# Substitutions in a minibinder against DarP

The target was the dual-action ribosomal maturation protein DarP from Neisseriaceae.

Target sequence: MENQHEEEWVSKTQMKKQMDALQDLGMELTELSSETIKKLALPEDLLDAIREYKKITSNSALKRQRQYIGRLMRDIDPAPIRDFLAKLKGDNQAHNAFLQRVEQARTRLLASDDALTAFVSDFPHADVGTLRTLIRNARKEAELNKPPKAFRALYQELKVVMEGHEAE

Starting binder: RRMTLEELYEYQSKSNVYRGSYQALKTLGYSEASIEAFKSEAKKELLEYVDSLRSKGVEVDFEELERFVFS

Modelled complex:
């Protein structure tokens, strides 16, 4: 009797966790743009429920719609949705890491005269003349305590270079 | 609705102007006062972008974005 109660309680707890996870997954779908959500080929009733959720402003109506979406999520295979969202999150992390590499490249170029030669070796398609001018102007802006226009432009140029063809 | 990937990338780009420049600007020799002024201007540009997203119906939690982007 105690074992049956404990197993029943654990089973109810596990079921609640699974249902909460499906509701949370459904809420993640409401966060996607219309263009993005089209890629998932969702059932029409779920798409309609998501579109309606985006229009609701009342807290009590939002709660009811969240519960309804959660119920609809129980009728679909969540794996493709989880895979799609994981890819979106991984793309964002990779993009953030890329932007940090651009920042680091700018810092190295401004700190060392030899860094430009190393950078062009890694990115031979880079416009060396433009980079050299931007580096010189960023240093001059700092000497004159001017707004860092060339400093910011250097970041944008490096971003374009590093997003283009990779080092050959 | 939430931010698209493209909107998130634009937020990250503007946030990098605001947050990622301090040590490089110090190395170039800018004063602390000048750095703070430049950061204040960059923060204003970032917040204006966030406001523009909110006017389009985008749900933006600034503190959550800062944790997600720069964690």
């Amino acid at each position: 009797m105690e074992n049956q109660h404990e197993e029943e309680w654990v089973s109810k707890t596990q079921m609640k966790k699974q249902m909460d996870a499906l509701q949370d997954l459904g809420m993640e779908l409401t966060e996607l743009s219309s263009e993005t959500i089209k890629k998932l080929a969702l059932p029409e009733d779920l798409l309609d429920a998501i579109r309606e959720y985006k229009k609701i402003t009342s807290n009590s109506a939002l709660k009811r719609q969240r519960q309804y979406i959660g119920r609809l999520m129980r009728d679909i295979d969540p794996a493709p949705i989880r895979d799609f969202l994981a890819k979106l999150k991984g793309d964002n992390q990779a993009h953030n890491a890329f932007l940090q590499r651009v920042e680091q490249a700018r810092t190295r170029l401004l700190a060392s005269d030899d860094a430009l030669t190393a950078f062009v070796s890694d990115f031979p398609h880079a416009d060396v003349g433009t980079l050299r001018t931007l580096i010189r102007n960023a240093r001059k802006e700092a000497e004159l305590n001017k707004p860092p226009k060339a400093f910011r432009a250097l970041y944008q140029e490096l971003k374009v270079v590093m997003e283009g063809h990779e080092a050959e | 609705r939430r931010m698209t990937l493209e909107e998130l990338y634009e937020y990250q780009s503007k946030s990098n102007v605001y947050r990622g420049s301090y040590q490089a600007l110090k190395t170039l020799g800018y004063s602390e006062a000048s750095i703070e002024a430049f950061k204040s201007e960059a923060k204003k540009e970032l917040l204006e972008y966030v406001d523009s997203l909110r006017s389009k119906g985008v749900e933006v939690d600034f503190e959550e974005l800062e944790r997600f982007v720069f964690s």

All structures and binding effects described here are model predictions, and experiments might show something different.

## S21G and V69I

The binder was modified through S21G and V69I, and its predicted affinity held about steady. In helix 1, Ser21 had rested against the target's Phe151, whereas Gly21 made a backbone hydrogen bond to Glu103. In helix 3, Ile69 reached the target's Asn92 and Asn96, where valine had made no lasting contact. The new contacts brought no clear advantage, so the starting design remained the reference, the best design so far.

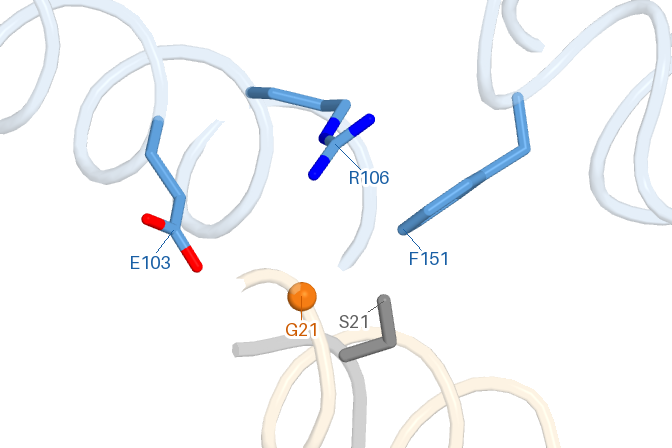
S21G is shown with the old side chain in gray, the new residue in orange and the target's Glu103, Arg106 and Phe151 in blue. Each close-up shows one of several predicted models, with close polar atoms joined by dashes; only those that persist from model to model count as bonds in the text.

## Y30F

Per the model, binding after Y30F moved downward. Tyr30, in the loop after helix 1, had hydrogen-bonded to the target backbone at Ala142 and Lys146 and lain against Asn145 and Pro148. The variant could not be placed reliably. Phenylalanine removes the hydroxyl without adding surface in return, which may explain the loss. The reference stood.

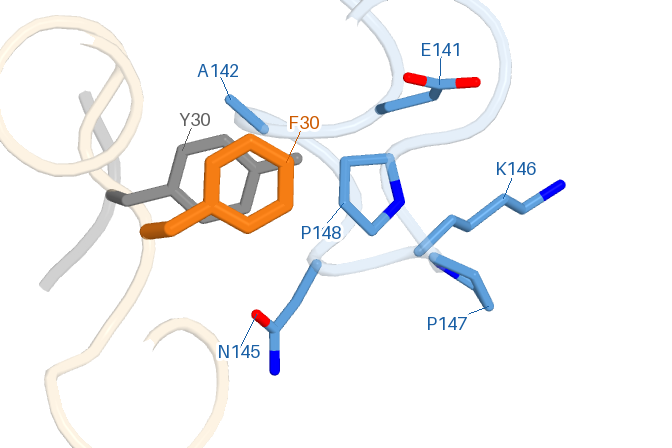
Y30F is shown near target residues Ala142, Asn145, Lys146 and Pro148.

## S13K

Against the target, the S13K form was predicted to perform better than the reference. Ser13 in helix 1 had only grazed the target, while the longer lysine lay against His95. The whole binder also shifted: its Leu5 formed a backbone hydrogen bond with the target's Glu31, and its Glu6 bonded to Ser33 and Thr36. Some contacts disappeared, including the salt bridge from binder Glu45 to target Arg152, so the gain probably reflected the new seating as a whole. This variant became the reference.

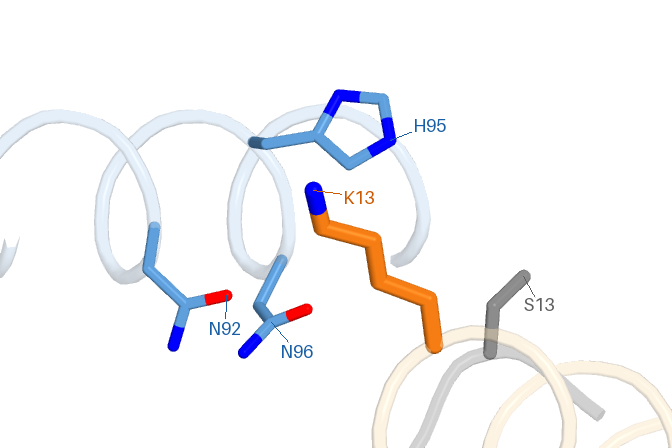
S13K is shown near target residues Asn92, His95 and Asn96, with the old binder laid onto the new pose.

## Y9F and S21D

The binder was altered by Y9F and S21D, and its modelled grip was thereby tightened. In helix 1, Tyr9 had contacted the target's Asn92, and Phe9 extended that contact to Leu88 and Lys89, whose hydrocarbon portions suit a nonpolar ring. Asp21 formed a salt bridge with the target's Arg106, which serine had scarcely reached. Either change could have supplied the gain, and both were carried forward.

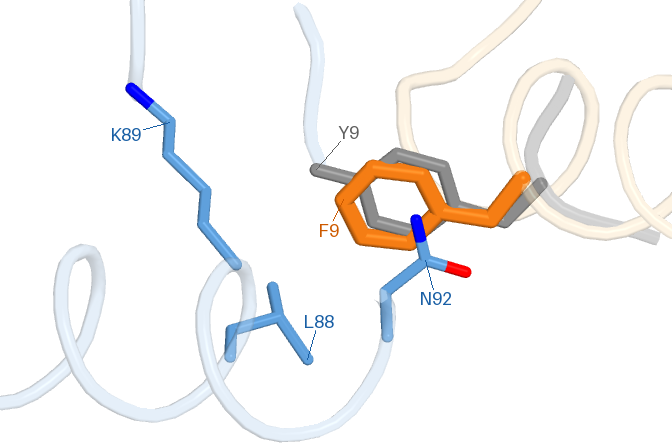
Y9F is shown beside target residues Leu88, Lys89 and Asn92.

## F9M and S34I

The computed affinity of the F9M and S34I variant was lower than that of the reference. Met9 touched the same target residues as phenylalanine, though with a more flexible chain. In helix 2, Ile34 replaced serine's hydrogen bond to the target's Asn145 with simple packing, and the binder's Tyr30 lost contacts nearby. Flexibility or the lost polar bonds may have been responsible. Neither substitution was kept.

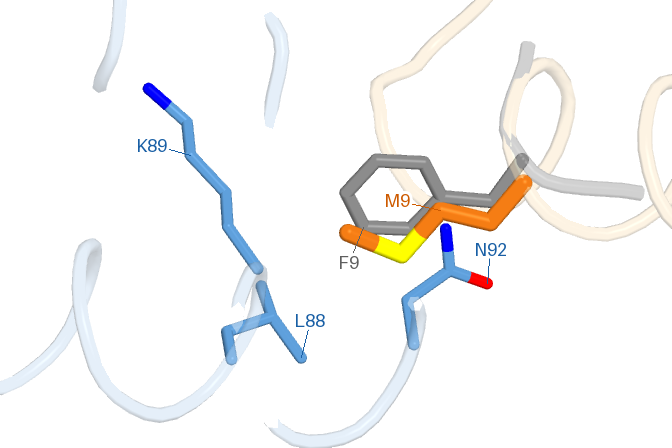
F9M is shown beside target residues Leu88, Lys89 and Asn92.

## E6I

E6I left the binder's predicted hold far looser than that of the reference. Glu6, near the start of helix 1, had lain along the target's Leu32, Ser33 and Thr36, hydrogen-bonding to the Ser33 backbone and to both hydroxyls. Isoleucine's side chain cannot accept hydrogen bonds, and the model found no dependable arrangement for this complex. Glutamate, apparently an anchor, was retained.

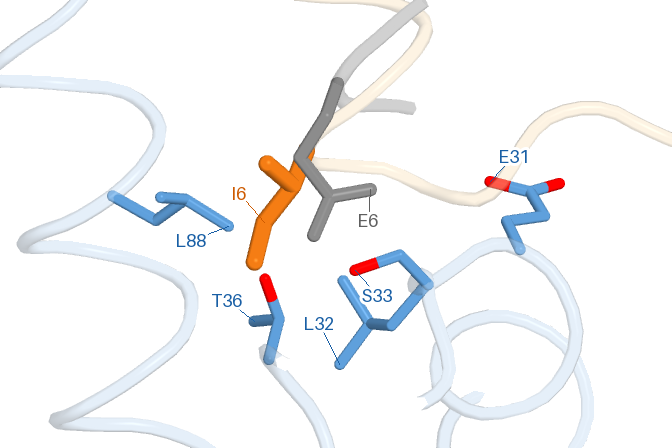
E6I is shown near target residues Leu32, Ser33 and Thr36, with the variant laid onto the earlier design's pose.

## Y30W

When the binder was modified through Y30W, its predicted affinity fell. The larger ring reached the target's Phe151 and kept the hydrogen bond to the Lys146 backbone, but gave up tyrosine's bonds to Glu141 and Ala142. The binder's Phe38 also lost contact with Asn145 and Lys146 while gaining Arg152. In these surroundings, the added surface seemingly did not repay the losses, and the reference was unchanged.

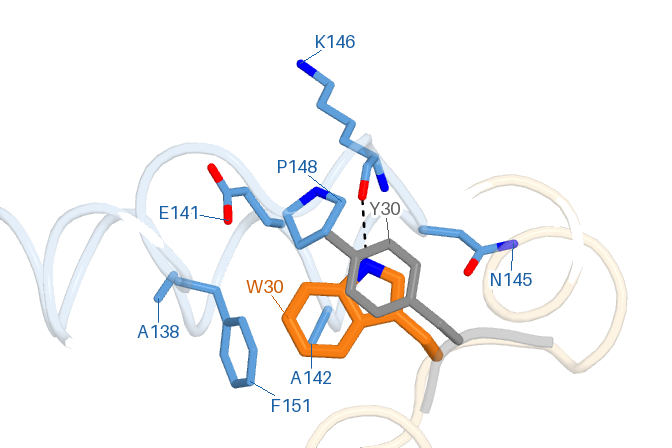
Y30W is shown among target residues Glu141, Ala142, Lys146, Pro148 and Phe151.

## Y30W, F38Y and V58A

After Y30W, F38Y and V58A, modelled binding moved sharply upward. Trp30 made none of tyrosine's backbone hydrogen bonds but spread across the target's Ala138, Glu141, Ala142, Pro148 and Phe151, a largely nonpolar patch. In helix 2, Tyr38 lay against Pro148 and Arg152, whereas phenylalanine had followed the target loop from Asn145 to Pro148. Position 58, in a binder loop, had no lasting target contact with either side chain.

Because Y30W alone had been unfavorable, the gain required at least one of its companions. Tyr38 was the likelier, since it shared Pro148 with the tryptophan, but it was not tested separately. All three substitutions entered the reference.

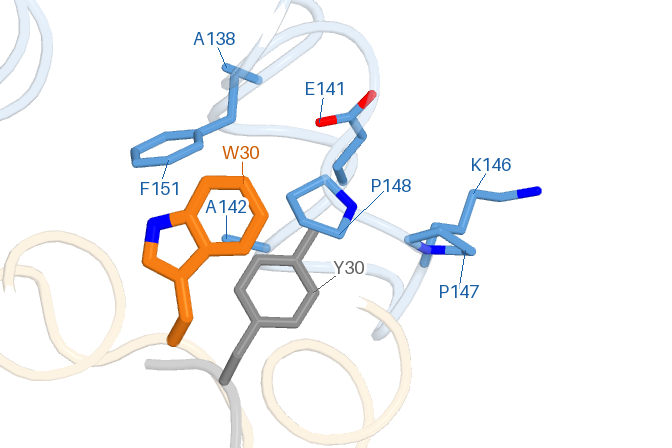
Y30W is shown among target residues Ala138, Glu141, Ala142, Pro148 and Phe151.

## K13A, W30F and S40K

The form carrying K13A, W30F and S40K was predicted to perform far worse than the reference. Lys13 had by now hydrogen-bonded to the target's Asn92 and lain along His95, Asn96 and Leu99, a surface that alanine hardly reached. Phe30 lost tryptophan's contacts with Ala138 and Phe151. Position 40 in helix 2 stayed clear of the target, so the two smaller side chains were the likelier causes. The variant was discarded.

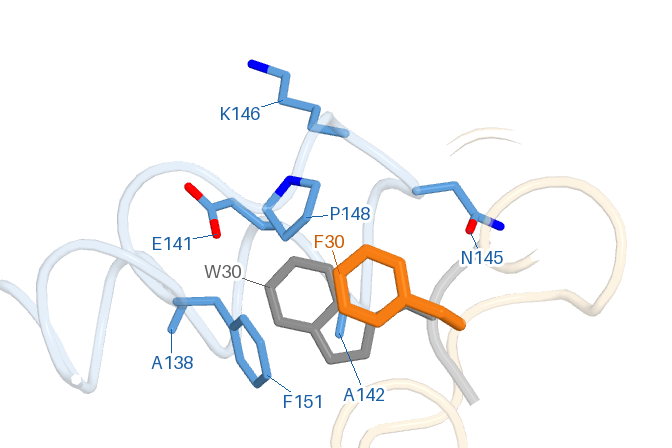
W30F is shown among target residues Ala138, Glu141, Ala142, Pro148 and Phe151.

## T4R, E6Y and A24S

The binder was altered by T4R, E6Y and A24S, which greatly loosened its computed grip. Thr4, in the opening loop, had touched the target's Leu32 and Ser33, whereas arginine met Glu31. Tyr6 still lay against Leu32 and Ser33 but made none of glutamate's hydrogen bonds. Ser24 in helix 1 kept alanine's contact with Phe151 and added bonds to Glu103 and Thr107. Losing the Glu6 anchor plausibly outweighed these additions, and none of the changes was kept.

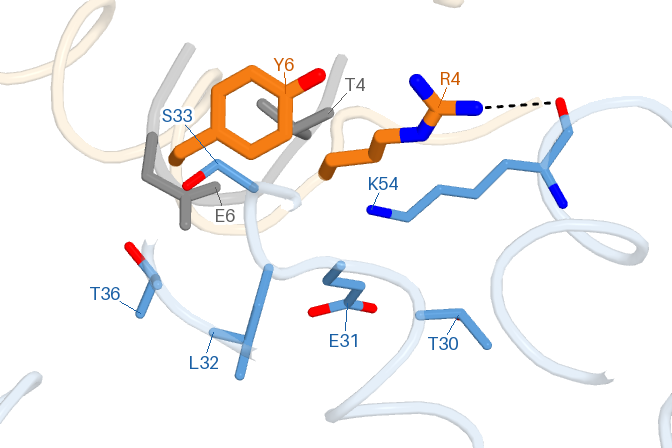
E6Y and T4R are shown near target residues Glu31, Leu32, Ser33 and Thr36.

## F9E

The F9E variant's expected affinity was far lower than that of the reference. Phe9 had rested on the target's Lys89 and Asn92, and with glutamate the binder's placement became uncertain. A nearby lysine might seem to invite an acid, but this site apparently favored a nonpolar surface against the lysine's hydrocarbon stem. Phenylalanine stayed.

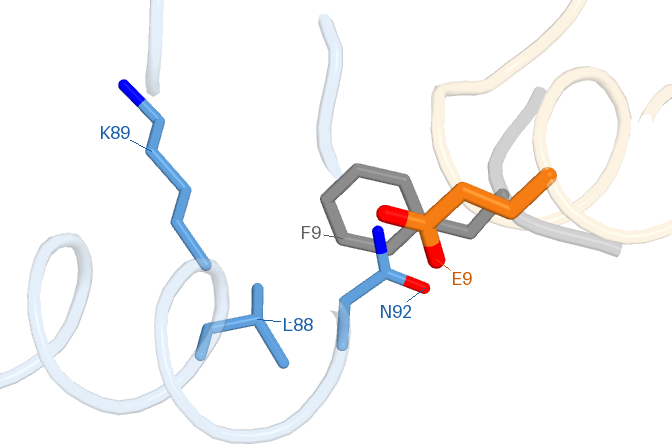
F9E is shown near target residues Leu88, Lys89 and Asn92, with the variant laid onto the earlier design's pose.

## E6Q, L28M and A33S

E6Q, L28M and A33S left the modelled hold much looser. Gln6 kept a hydrogen bond to the target's Thr36 but lost the contacts with Leu32 and Ser33. Met28 in helix 1 retained leucine's contact with Leu110 and added Ala142, while binder position 33 in helix 2 went from brushing Asn145 to no stable contact. Glutamine has glutamate's length but exchanges a charged oxygen for a hydrogen-bond donor, which may suit this site poorly, although its effect was not isolated. The reference stood.

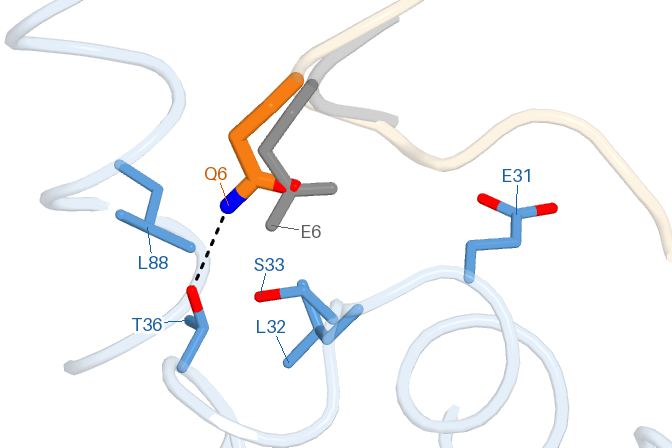
E6Q is shown near target residues Leu32, Ser33 and Thr36.

## E6N, L25F and L28A

With the binder modified through E6N, L25F and L28A, predicted affinity fell steeply. No reliable complex emerged, so only the former contacts offered clues. Asparagine is shorter than Glu6 and uncharged, phenylalanine might crowd the place of Leu25 against the target's Pro148 and Phe151, and alanine might fall short of Leu28's partner, Leu110. Any of these could have contributed, and none was adopted.

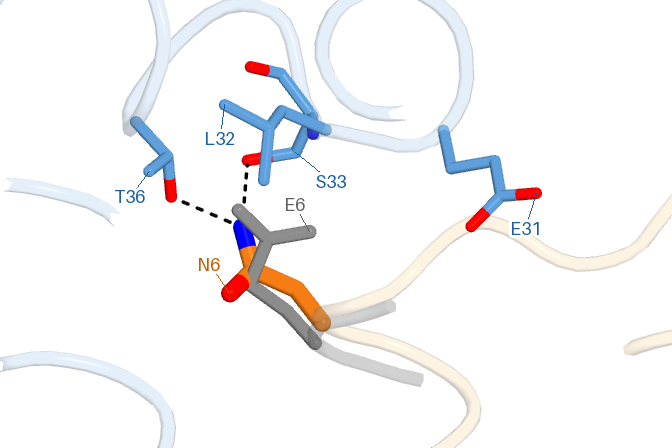
E6N is shown near target residues Glu31, Leu32, Ser33 and Thr36.

## G20I and Y38R

Per the model, binding after G20I and Y38R moved far downward. Gly20 in helix 1 had just skirted the target's Glu103 and Arg106, perhaps leaving little room for a branched side chain. Arginine at position 38 removed the ring that had lain on Pro148 and Arg152, and risked repelling the latter. With no trustworthy structure for the variant, both explanations remained conjecture. The reference was kept.

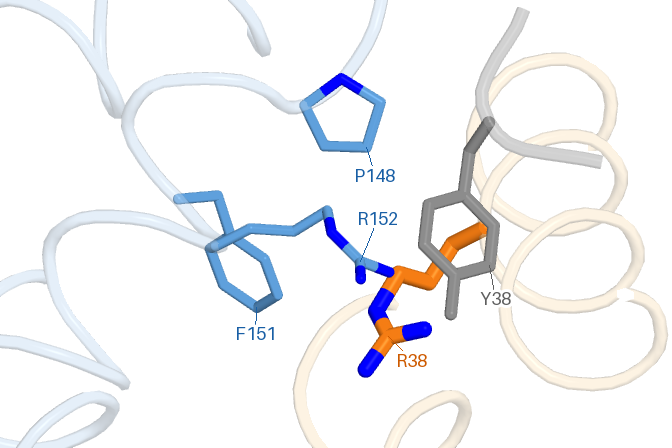
Y38R is shown near target residues Pro148, Phe151 and Arg152.

## T4K, F9L and K13Q

The form with T4K, F9L and K13Q performed far worse than the reference in the prediction. Lys4 left the target's Leu32 and Ser33 for Glu31 and came near the like charge of Lys54. Leu9 kept Asn92 but lost Lys89. Gln13 preserved the hydrogen bond to Asn92 and the contact with His95, but no longer lay along Asn96 and Leu99. Repulsion and reduced packing may both have mattered, and the variant was set aside.

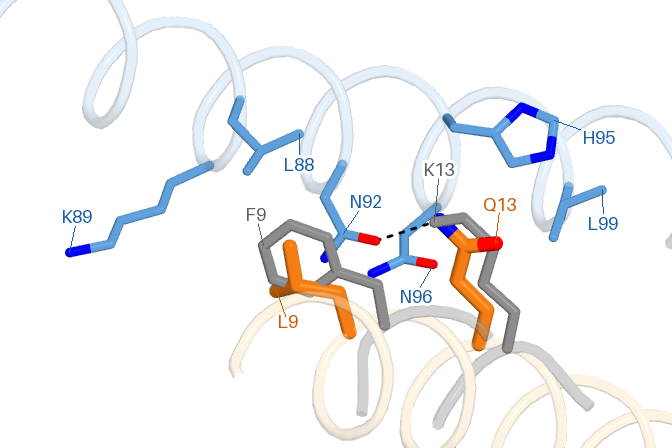
K13Q and F9L are shown near target residues Lys89, Asn92, His95, Asn96 and Leu99.

## R2K, K13A and D21G

The binder was altered by R2K, K13A and D21G, and its predicted grip was loosened. Lys2 in the opening loop, though still positive, did not keep arginine's salt bridge to the target's Glu31. Ala13 lost the bond to Asn92 and only grazed lysine's other partners, while Gly21 gave up the salt bridge to Arg106 and most of the contact with Phe151. The cost could not be divided among these losses. The reference was unchanged.

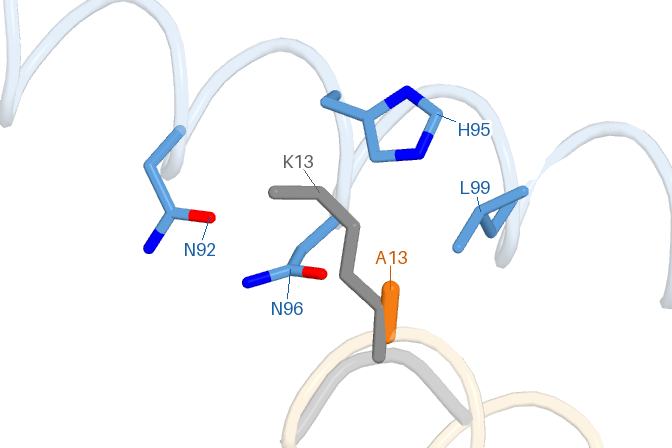
K13A is shown near target residues Asn92, His95, Asn96 and Leu99.

## K13Y

The K13Y variant's computed affinity was lower than that of the reference. Tyrosine lay against the target's His95 and Leu99 but lost the hydrogen bond to Asn92 and the contact with Asn96. A rigid ring apparently could not follow this surface as the flexible lysine had, and lysine was retained.

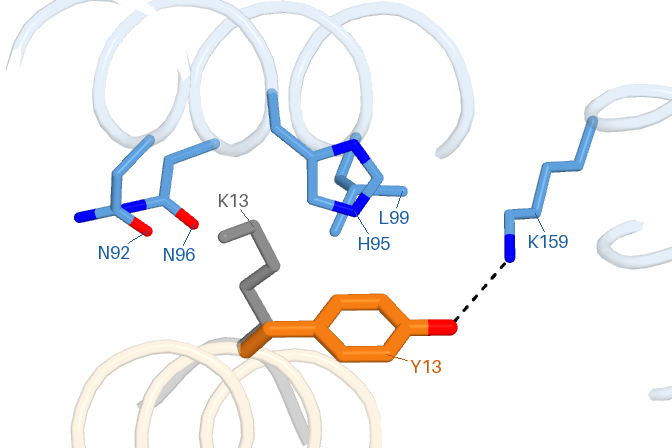
K13Y is shown near target residues Asn92, His95, Asn96 and Leu99.

## K13R

K13R left the predicted hold far looser than that of the reference. Arginine preserved the positive charge, the bond to the target's Asn92 and the contacts with His95 and Leu99, but lost Asn96. Farther away, the binder's Glu6 no longer lay against Leu32 and Ser33. The broader tip may have disturbed the seating of helix 1, although the contacts did not fully explain so large a loss. Lysine stayed.

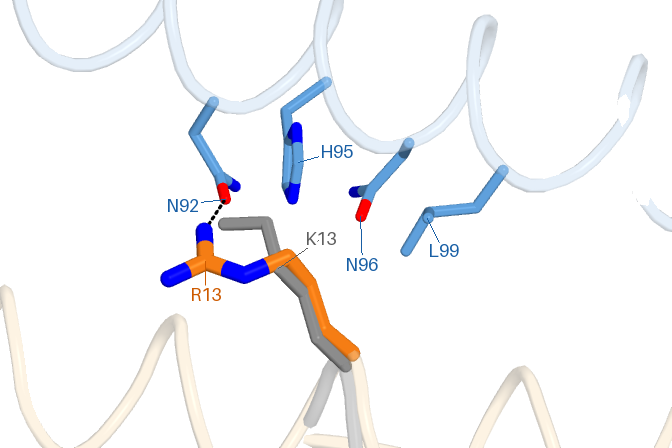
K13R is shown near target residues Asn92, His95, Asn96 and Leu99.

## The resulting design

The best design overall carried Y9F, S13K, S21D, Y30W, F38Y and V58A. It was predicted to bind far better than the starting binder, and its interface was modelled with confidence.

Final binder: RRMTLEELFEYQKKSNVYRGDYQALKTLGWSEASIEAYKSEAKKELLEYVDSLRSKGAEVDFEELERFVFS

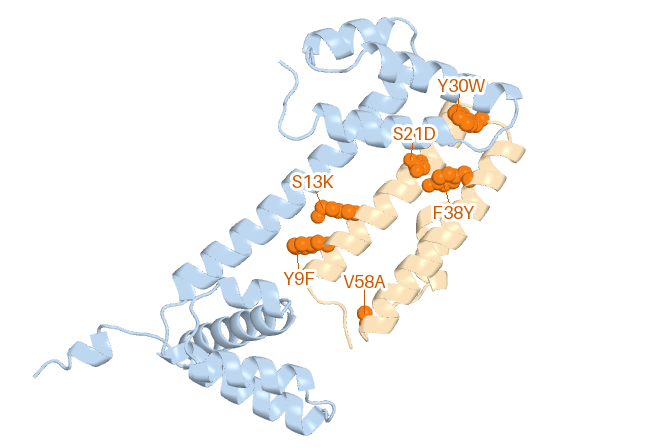
The final complex is shown with the target in pale blue, the binder in pale orange and the side chains that differ from the start as orange spheres.

## What the target favored

Along binder helix 1, the predictions favored glutamate at position 6 to accept hydrogen bonds from the target's Ser33 and Thr36, phenylalanine at 9 against Lys89 and Asn92, and lysine at 13 along Asn92, His95, Asn96 and Leu99. Single substitutions supported these choices most directly. Salt bridges from binder Arg2, Asp21 and Glu45 to target Glu31, Arg106 and Arg152, respectively, complemented them, though none was tested alone.

Around the target's Leu110, Ala142, Pro148 and Phe151, the predictions favored nonpolar and aromatic surface, supplied by binder Leu25, Leu28, Trp30 and Tyr38. Tryptophan was favorable only in company with F38Y and V58A.

The predictions argued against replacing Glu6, placing an acid at position 9, using phenylalanine at 30, or exchanging Lys13 even for arginine. Less certainly, they disfavored positive charge at binder positions 4 and 38, near the target's Lys54 and Arg152, and bulk at position 20.